Biochemist: Which surface of the target, a DUF3592 domain-containing protein from an Acidobacteriota bacterium, does this nanobody cover?

Target: MRLNWFNRLIYKLRGRDPMAEYLAWLIQFGRIAEGRILDFNHDDSMTTIFFRYNVANVDYETSQKLTPEQIKRAHQYIPGAIVSVRYDPKNPGSSLVT

Starting nanobody: QVQLQESGGGLVQAGGSLRLSCAVSGSVSSIYFMGWYRQAPGKQREFVASITRSGVEVYRDSVKGRFTISRDNAKNTVYLQMNSLKPEDTAVYYCNALVKVSRYSGRYEAYWGQGTQVTVSS

Here is the predicted structure of the unmutated complex.
Amino acid sequence: MRLNWFNRLIYKLRGRDPMAEYLAWLIQFGRIAEGRILDFNHDDSMTTIFFRYNVANVDYETSQKLTPEQIKRAHQYIPGAIVSVRYDPKNPGSSLVT
Amino acid sequence: QVQLQESGGGLVQAGGSLRLSCAVSGSVSSIYFMGWYRQAPGKQREFVASITRSGVEVYRDSVKGRFTISRDNAKNTVYLQMNSLKPEDTAVYYCNALVKVSRYSGRYEAYWGQGTQVTVSS
């Protein structure tokens, strides 16, 4: 389900963030795959990792903005690093590196 | 082109101290962080400590309180002060840096030194 800016505003007015809730769900209930960091990018105060993982013989490549806590642990996300990927089994391209 | 050179390793008795240094040379636009890993024979390489450009320090729990990481940004050099050394600290210590070479890109690459041996005798 895709949320437009108006629906996102409605969630925030209710004290909820649907993206944050989905990410929390992925952390708790997502399936685990082994992933590999491809790239580490930092522009304009934003740190982004690019990573690859395989689910059922399908390769997925995506990116993620690092949280402040992950930035403290940036050594875990250098190019070539092996990482744990939480993914949605109904939509494996939707994922999170912890 | 980018090179990392460690120094300061050696043989020391338990309870002693050593100071490792690592200098980054070559065409460097920016260094996101610098740090140290170590590897004992037959074991996997493990994280020891890192320090970001802004000075955020992270340590492996087993060295916290004994090791101190610091950096000299003007020299692109990182130091590891190792106190109260134990035989378990015996390993090859590798310098690591996350470096951006091109000023026109935000992409960082990982670089590693050749390693310096630290041996702690009991």

Structural biologist: It covers a strand and a neighboring patch of helix and loop. All structures and binding effects here are computed, not measured. Numbering runs sequentially along each chain and follows no antibody scheme.

Biochemist: What does S105E/A110F do in the binder's CDR3?

Structural biologist: S105 grazes target D43, and A110 rests against target I78. Predicted affinity decreases sharply, and no reliable bound structure emerges. Glutamate may repel D43, or phenylalanine may crowd I78, but the effects can't be separated.

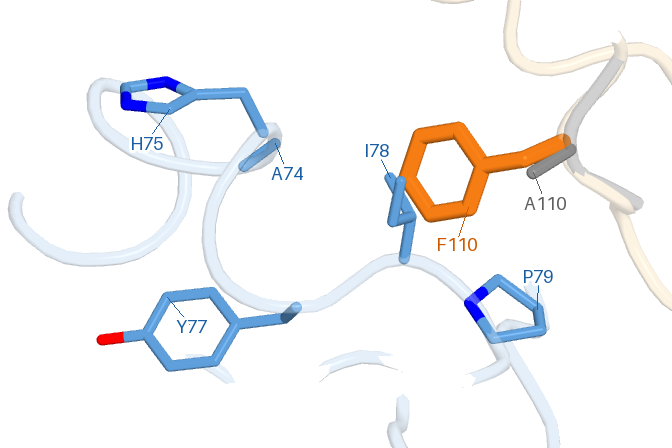
A110F overlaid on the earlier pose near target A74, H75, I78 and P79, with the old side chain gray, the new one orange and target residues blue. These views use one predicted model apiece and draw its polar contacts as dashes; some don't hold up in repeat predictions, and the text doesn't count them.

Biochemist: And R107Y, in the same loop?

Structural biologist: R107 forms a salt bridge with target D39 and a backbone hydrogen bond to target N41. The calculation disfavors this variant. Tyrosine lies against target D39, N41 and F50, which probably doesn't make up for the lost charge pair.

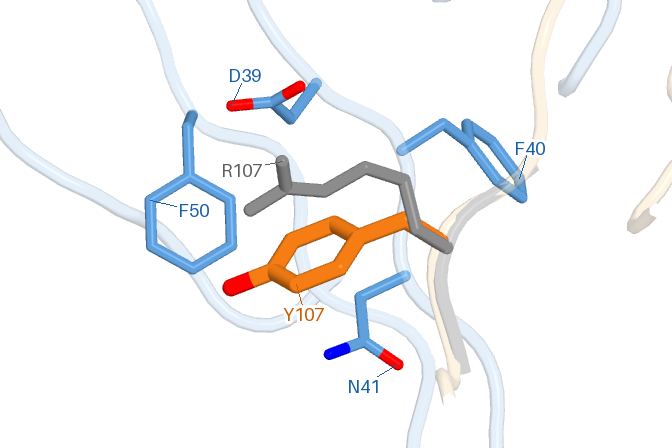
R107Y beside target D39, F40, N41 and F50.

Biochemist: What about G106S next door?

Structural biologist: G106 shares a backbone hydrogen bond with target H42. Serine is predicted to boost binding, so this becomes the working design. The same bond persists, leaving the gain unexplained by contacts; perhaps a small side chain steadies the loop.

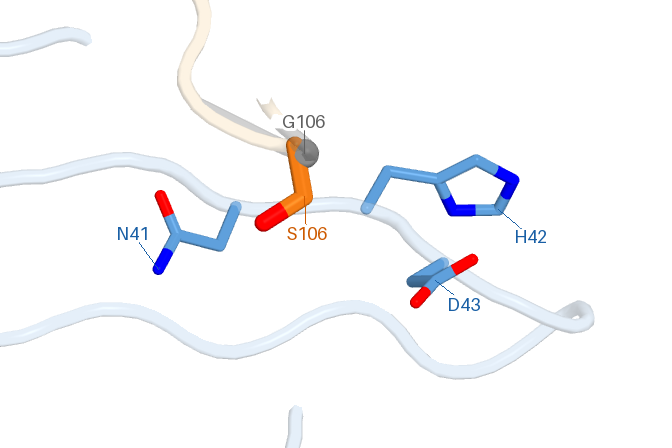
G106S beside target N41, H42 and D43.

Biochemist: Suppose that side chain grows, with S106L?

Structural biologist: S106 holds that backbone bond to target H42. With leucine, predicted affinity decreases. The bond survives and leucine touches target N41 and D43, but a greasy group probably suits these polar neighbors poorly.

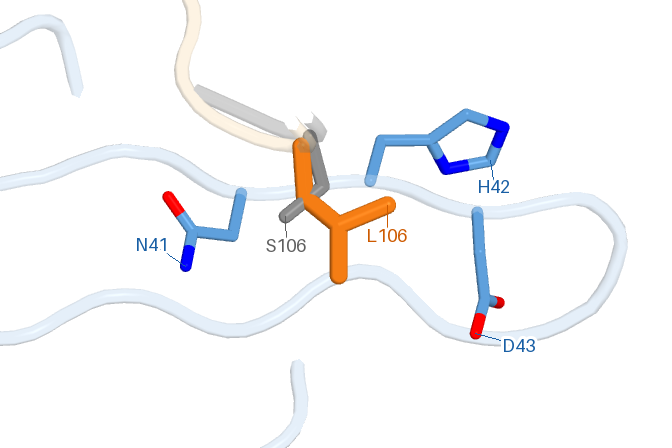
S106L with target N41, H42 and D43.

Biochemist: How does L98S/R107I fare?

Structural biologist: L98, also in CDR3, contacts target F40 and I78, while R107 pairs with target D39. The variant is strongly disfavored by the calculation and can't be placed with confidence. It removes both a hydrophobic side chain and a positive charge, and either could be responsible.

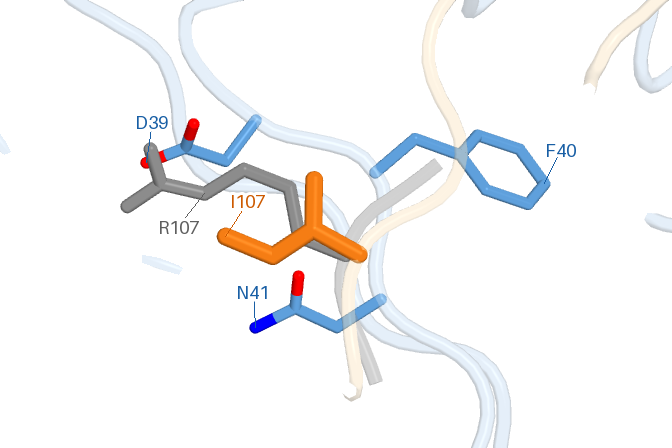
R107I overlaid on the earlier pose near target D39, F40 and N41.

Biochemist: And S106W/R107Y?

Structural biologist: S106 bonds to the backbone of target H42, and R107 bridges to target D39. Predicted affinity decreases steeply, leaving the binding mode uncertain. R107Y is already disfavored alone, and bulky tryptophan may add strain.

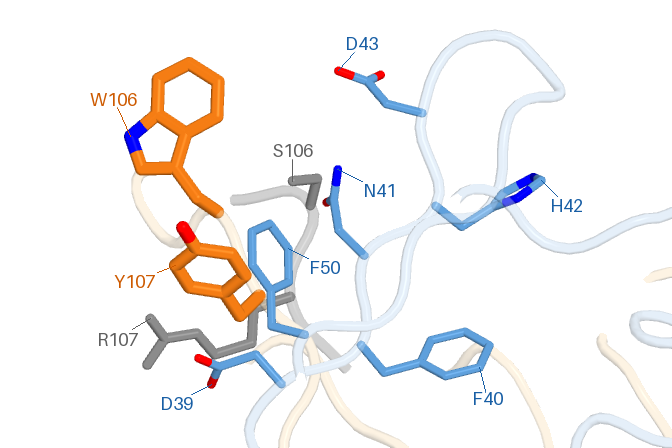
S106W/R107Y with target D39, N41, H42, D43 and F50.

Biochemist: What happens with S106D?

Structural biologist: Serine's contact is again the main-chain bond with target H42. Aspartate is predicted to diminish binding greatly, and its contacts can't be assigned. Repulsion from nearby target D43 is a plausible cause.

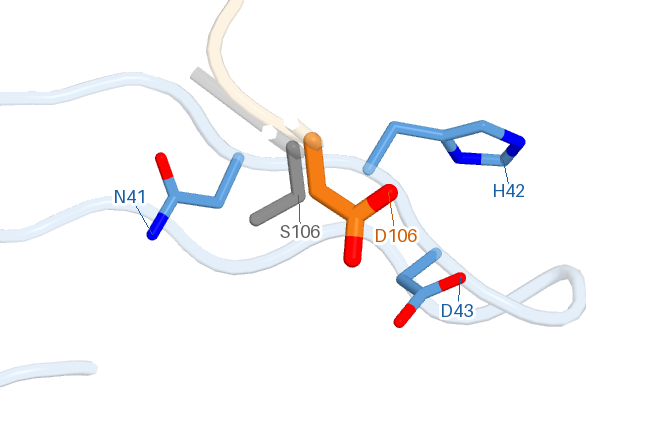
S106D overlaid on the earlier pose near target N41, H42 and D43.

Biochemist: What does L98M do?

Structural biologist: L98 sits against target F40 and I78. Predicted affinity is essentially unchanged, so leucine stays. Methionine keeps both contacts and reaches target P79, suggesting that either hydrophobic side chain serves this patch.

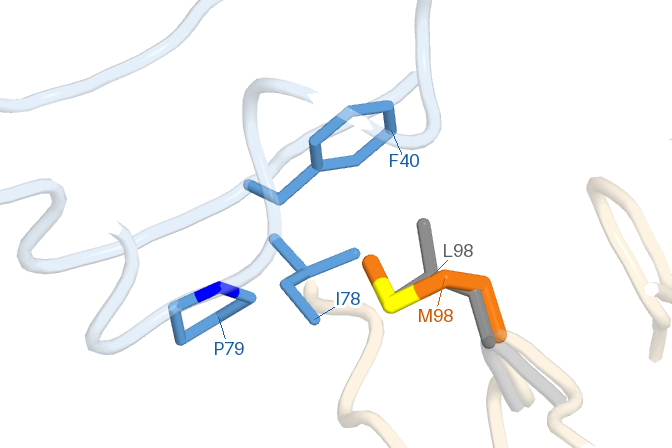
L98M beside target F40, I78 and P79.

Biochemist: And Y108V, further along CDR3?

Structural biologist: Y108 pairs its backbone with target F40 and lays its ring against target F40 and H42. The calculation strongly disfavors valine and yields no dependable complex. Valine is probably too short to cover those two rings.

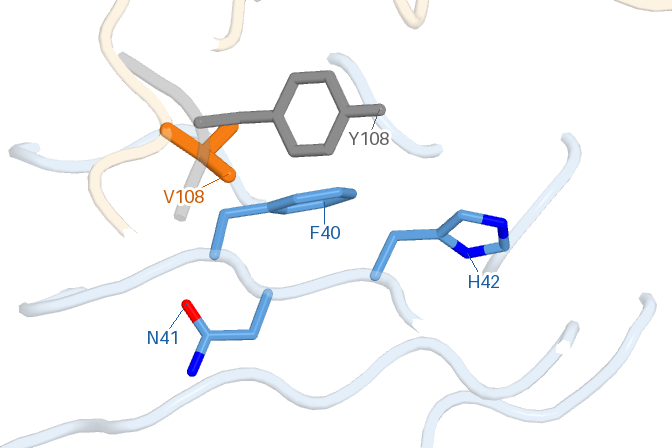
Y108V overlaid on the earlier pose near target F40, N41 and H42.

Biochemist: What about a longer side chain, Y108R?

Structural biologist: It replaces the same ring against target F40 and H42. Predicted affinity again decreases sharply, with no trustworthy placement. Length alone seems insufficient; the flat aromatic face probably matters.

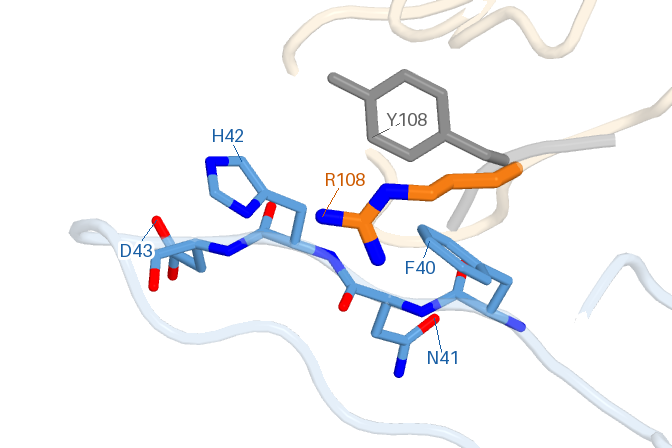
Y108R overlaid on the earlier pose near target F40, N41, H42 and D43.

Biochemist: Over in CDR1, what does F33L do?

Structural biologist: F33 touches target A74, H75 and I78. Predicted affinity increases, and leucine joins S106 in the working design. It keeps A74 and H75, and binder L98 gains target P79, though binder Y32 and Y37 lose their hydrogen bonds to target T47 and H75, respectively. The contacts don't clearly explain the gain; a smaller residue may let the surfaces settle together.

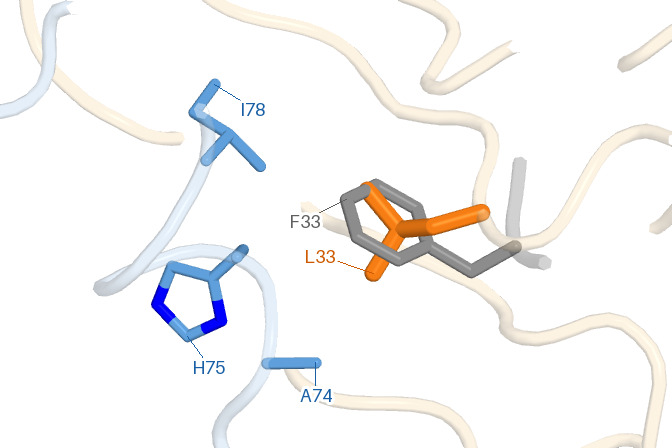
F33L beside target A74, H75 and I78.

Biochemist: And L33W?

Structural biologist: L33 meets the target helix at A74 and H75. Tryptophan is predicted to diminish binding severely, and the bound arrangement becomes unclear. Its double ring probably needs more room than this spot offers.

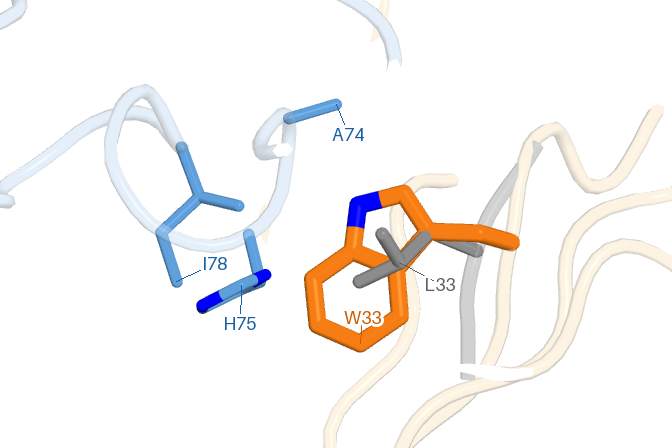
L33W with target A74, H75 and I78.

Biochemist: How about S50V/R107D?

Structural biologist: S50 in CDR2 only brushes target H75, while R107 pairs with target D39. This variant is heavily disfavored by the calculation, without a credible bound geometry. Aspartate would plausibly repel D39, though valine may contribute too.

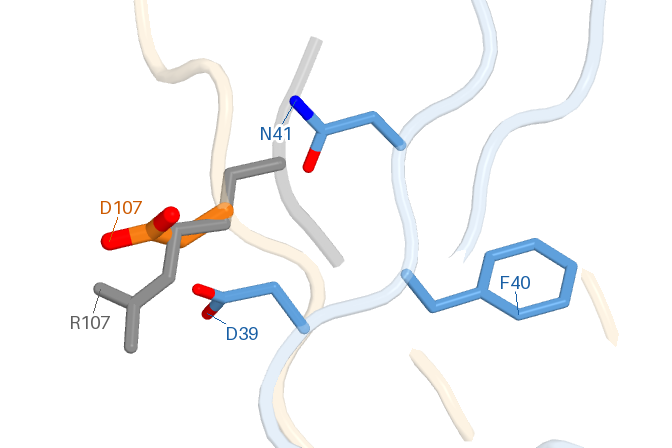
R107D overlaid on the earlier pose near target D39, F40 and N41.

Biochemist: What comes of Y32F/V56D?

Structural biologist: Y32 in CDR1 contacts target F40 and H42, and V56 in CDR2 skims target K72. The pair is favored by the calculation and enters the working design. F32 adds target I71 and A74, D56 rests against K72, and binder S50 gains a hydrogen bond to target H75. Shedding the hydroxyl may help the ring nestle in, and aspartate may complement the lysine's charge, but neither replacement can be credited alone.

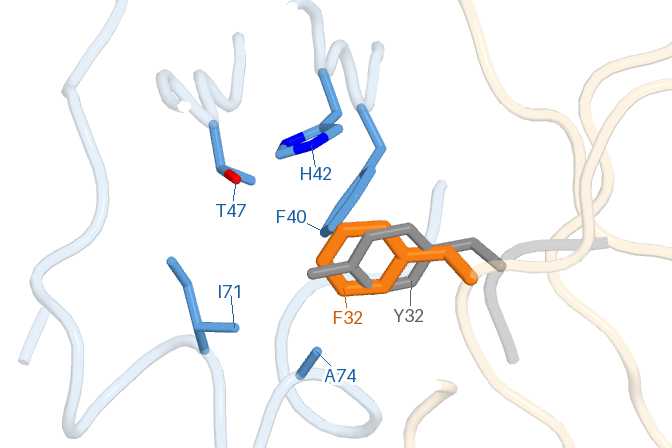
Y32F among target F40, H42, T47, I71 and A74.

Biochemist: And L98V/Y108D?

Structural biologist: L98 touches target F40 and I78, and Y108 covers target F40 and H42. Predicted affinity decreases greatly. Valine keeps leucine's partners. D108 retains the F40 contacts, touches target N41 and bonds to the H42 backbone, but no longer lies against H42. Despite new bonds to N41 elsewhere, binder S106 and S50 lose theirs to target H42 and H75. Losing the aromatic ring is a likely cause, as with the other Y108 replacements.

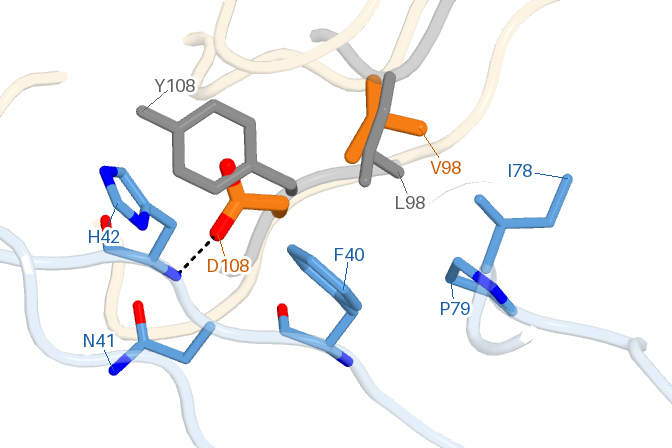
L98V/Y108D with target F40, N41, H42, I78 and P79.

Biochemist: What does F32L/V58L do?

Structural biologist: F32 contacts target F40, H42, I71 and A74, while V58 in CDR2 meets target R73 and H75. Together the replacements are predicted to diminish binding substantially. L58 keeps both partners, but L32 loses I71 and A74, and binder S50 loses its H75 bond. Leucine may be too small to span strand and helix, although position 58 could share the blame.

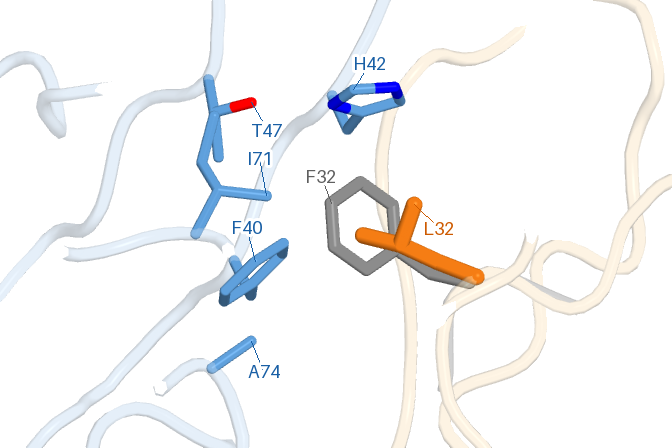
F32L among target F40, H42, T47, I71 and A74.

Biochemist: How does L33Y/T52D turn out?

Structural biologist: L33 lies against target A74 and H75, and T52 in CDR2 against target K72. The calculation strongly disfavors the variant. Tyrosine reaches target I78, but D52 finds no stable partner, and binder S50 and D56 let go of H75 and K72. The larger ring may displace CDR2, or aspartate may fit poorly there.

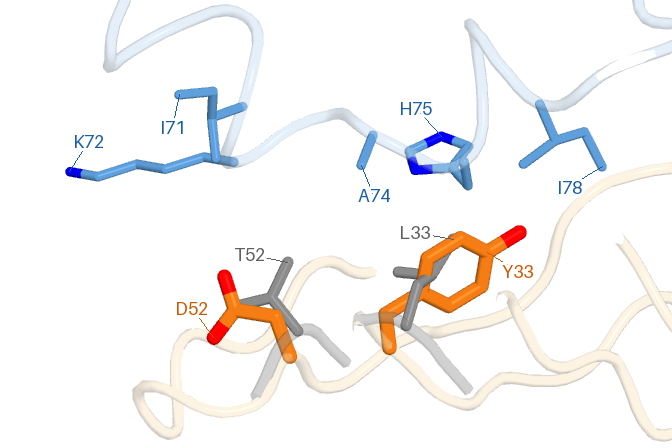
L33Y/T52D with target I71, K72, A74, H75 and I78.

Biochemist: And S50D?

Structural biologist: S50 touches target H75 and hydrogen-bonds to it. Predicted affinity decreases sharply. Aspartate stays in contact but loses the bond, possibly leaving a charge partly buried without a partner.

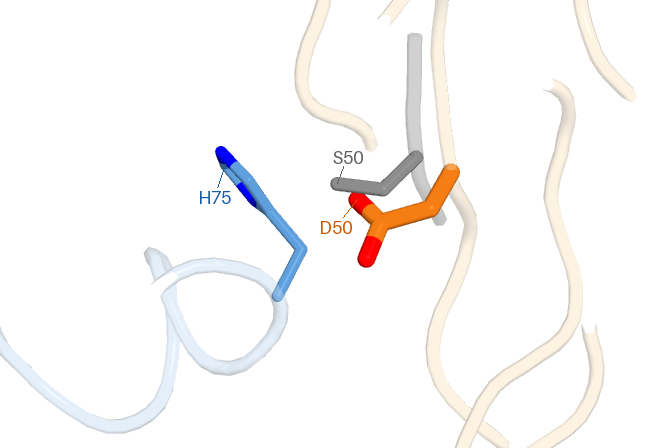
S50D beside target H75.

Biochemist: Which design comes out best overall?

Structural biologist: The one carrying Y32F/F33L/V56D/G106S. Its predicted affinity is far higher than at the start, and its interface is modelled with confidence.

Final nanobody: QVQLQESGGGLVQAGGSLRLSCAVSGSVSSIFLMGWYRQAPGKQREFVASITRSGDEVYRDSVKGRFTISRDNAKNTVYLQMNSLKPEDTAVYYCNALVKVSRYSSRYEAYWGQGTQVTVSS

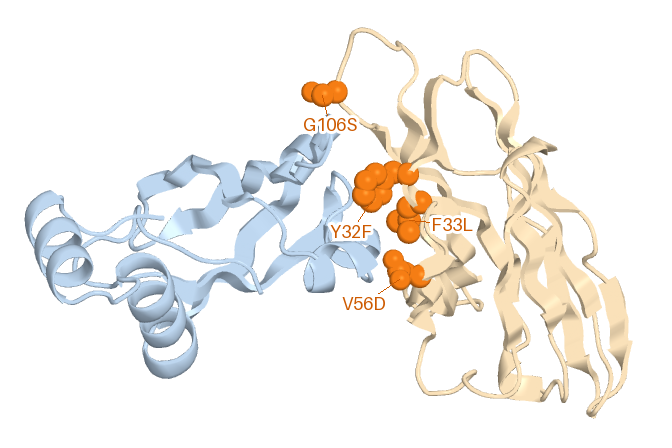
The whole final complex, with the target pale blue, the binder pale orange and side chains that differ from the start as orange spheres.

Biochemist: So what does this target want from a binder?

Structural biologist: Along the target strand, the predictions favor CDR3 backbone pairing with F40 and H42. That goes with a small, neutral serine at binder position 106, a positive arginine at 107 facing target D39, and an aromatic ring at 108. Target F40 also takes hydrophobic cover from binder F32 and from leucine or methionine at 98.

At the helix, they favor a modest hydrophobic residue at binder position 33 and a serine at 50 that bonds to target H75. Binder T52 and D56 meet target K72, and binder F47 and V58 flank H75, though their separate contributions are untested.

The calculations argue against large rings at 33, bulk at 106, aspartate at 50 or 106, and giving up either the charge at 107 or the ring at 108. Extra contacts alone don't reliably raise predicted affinity.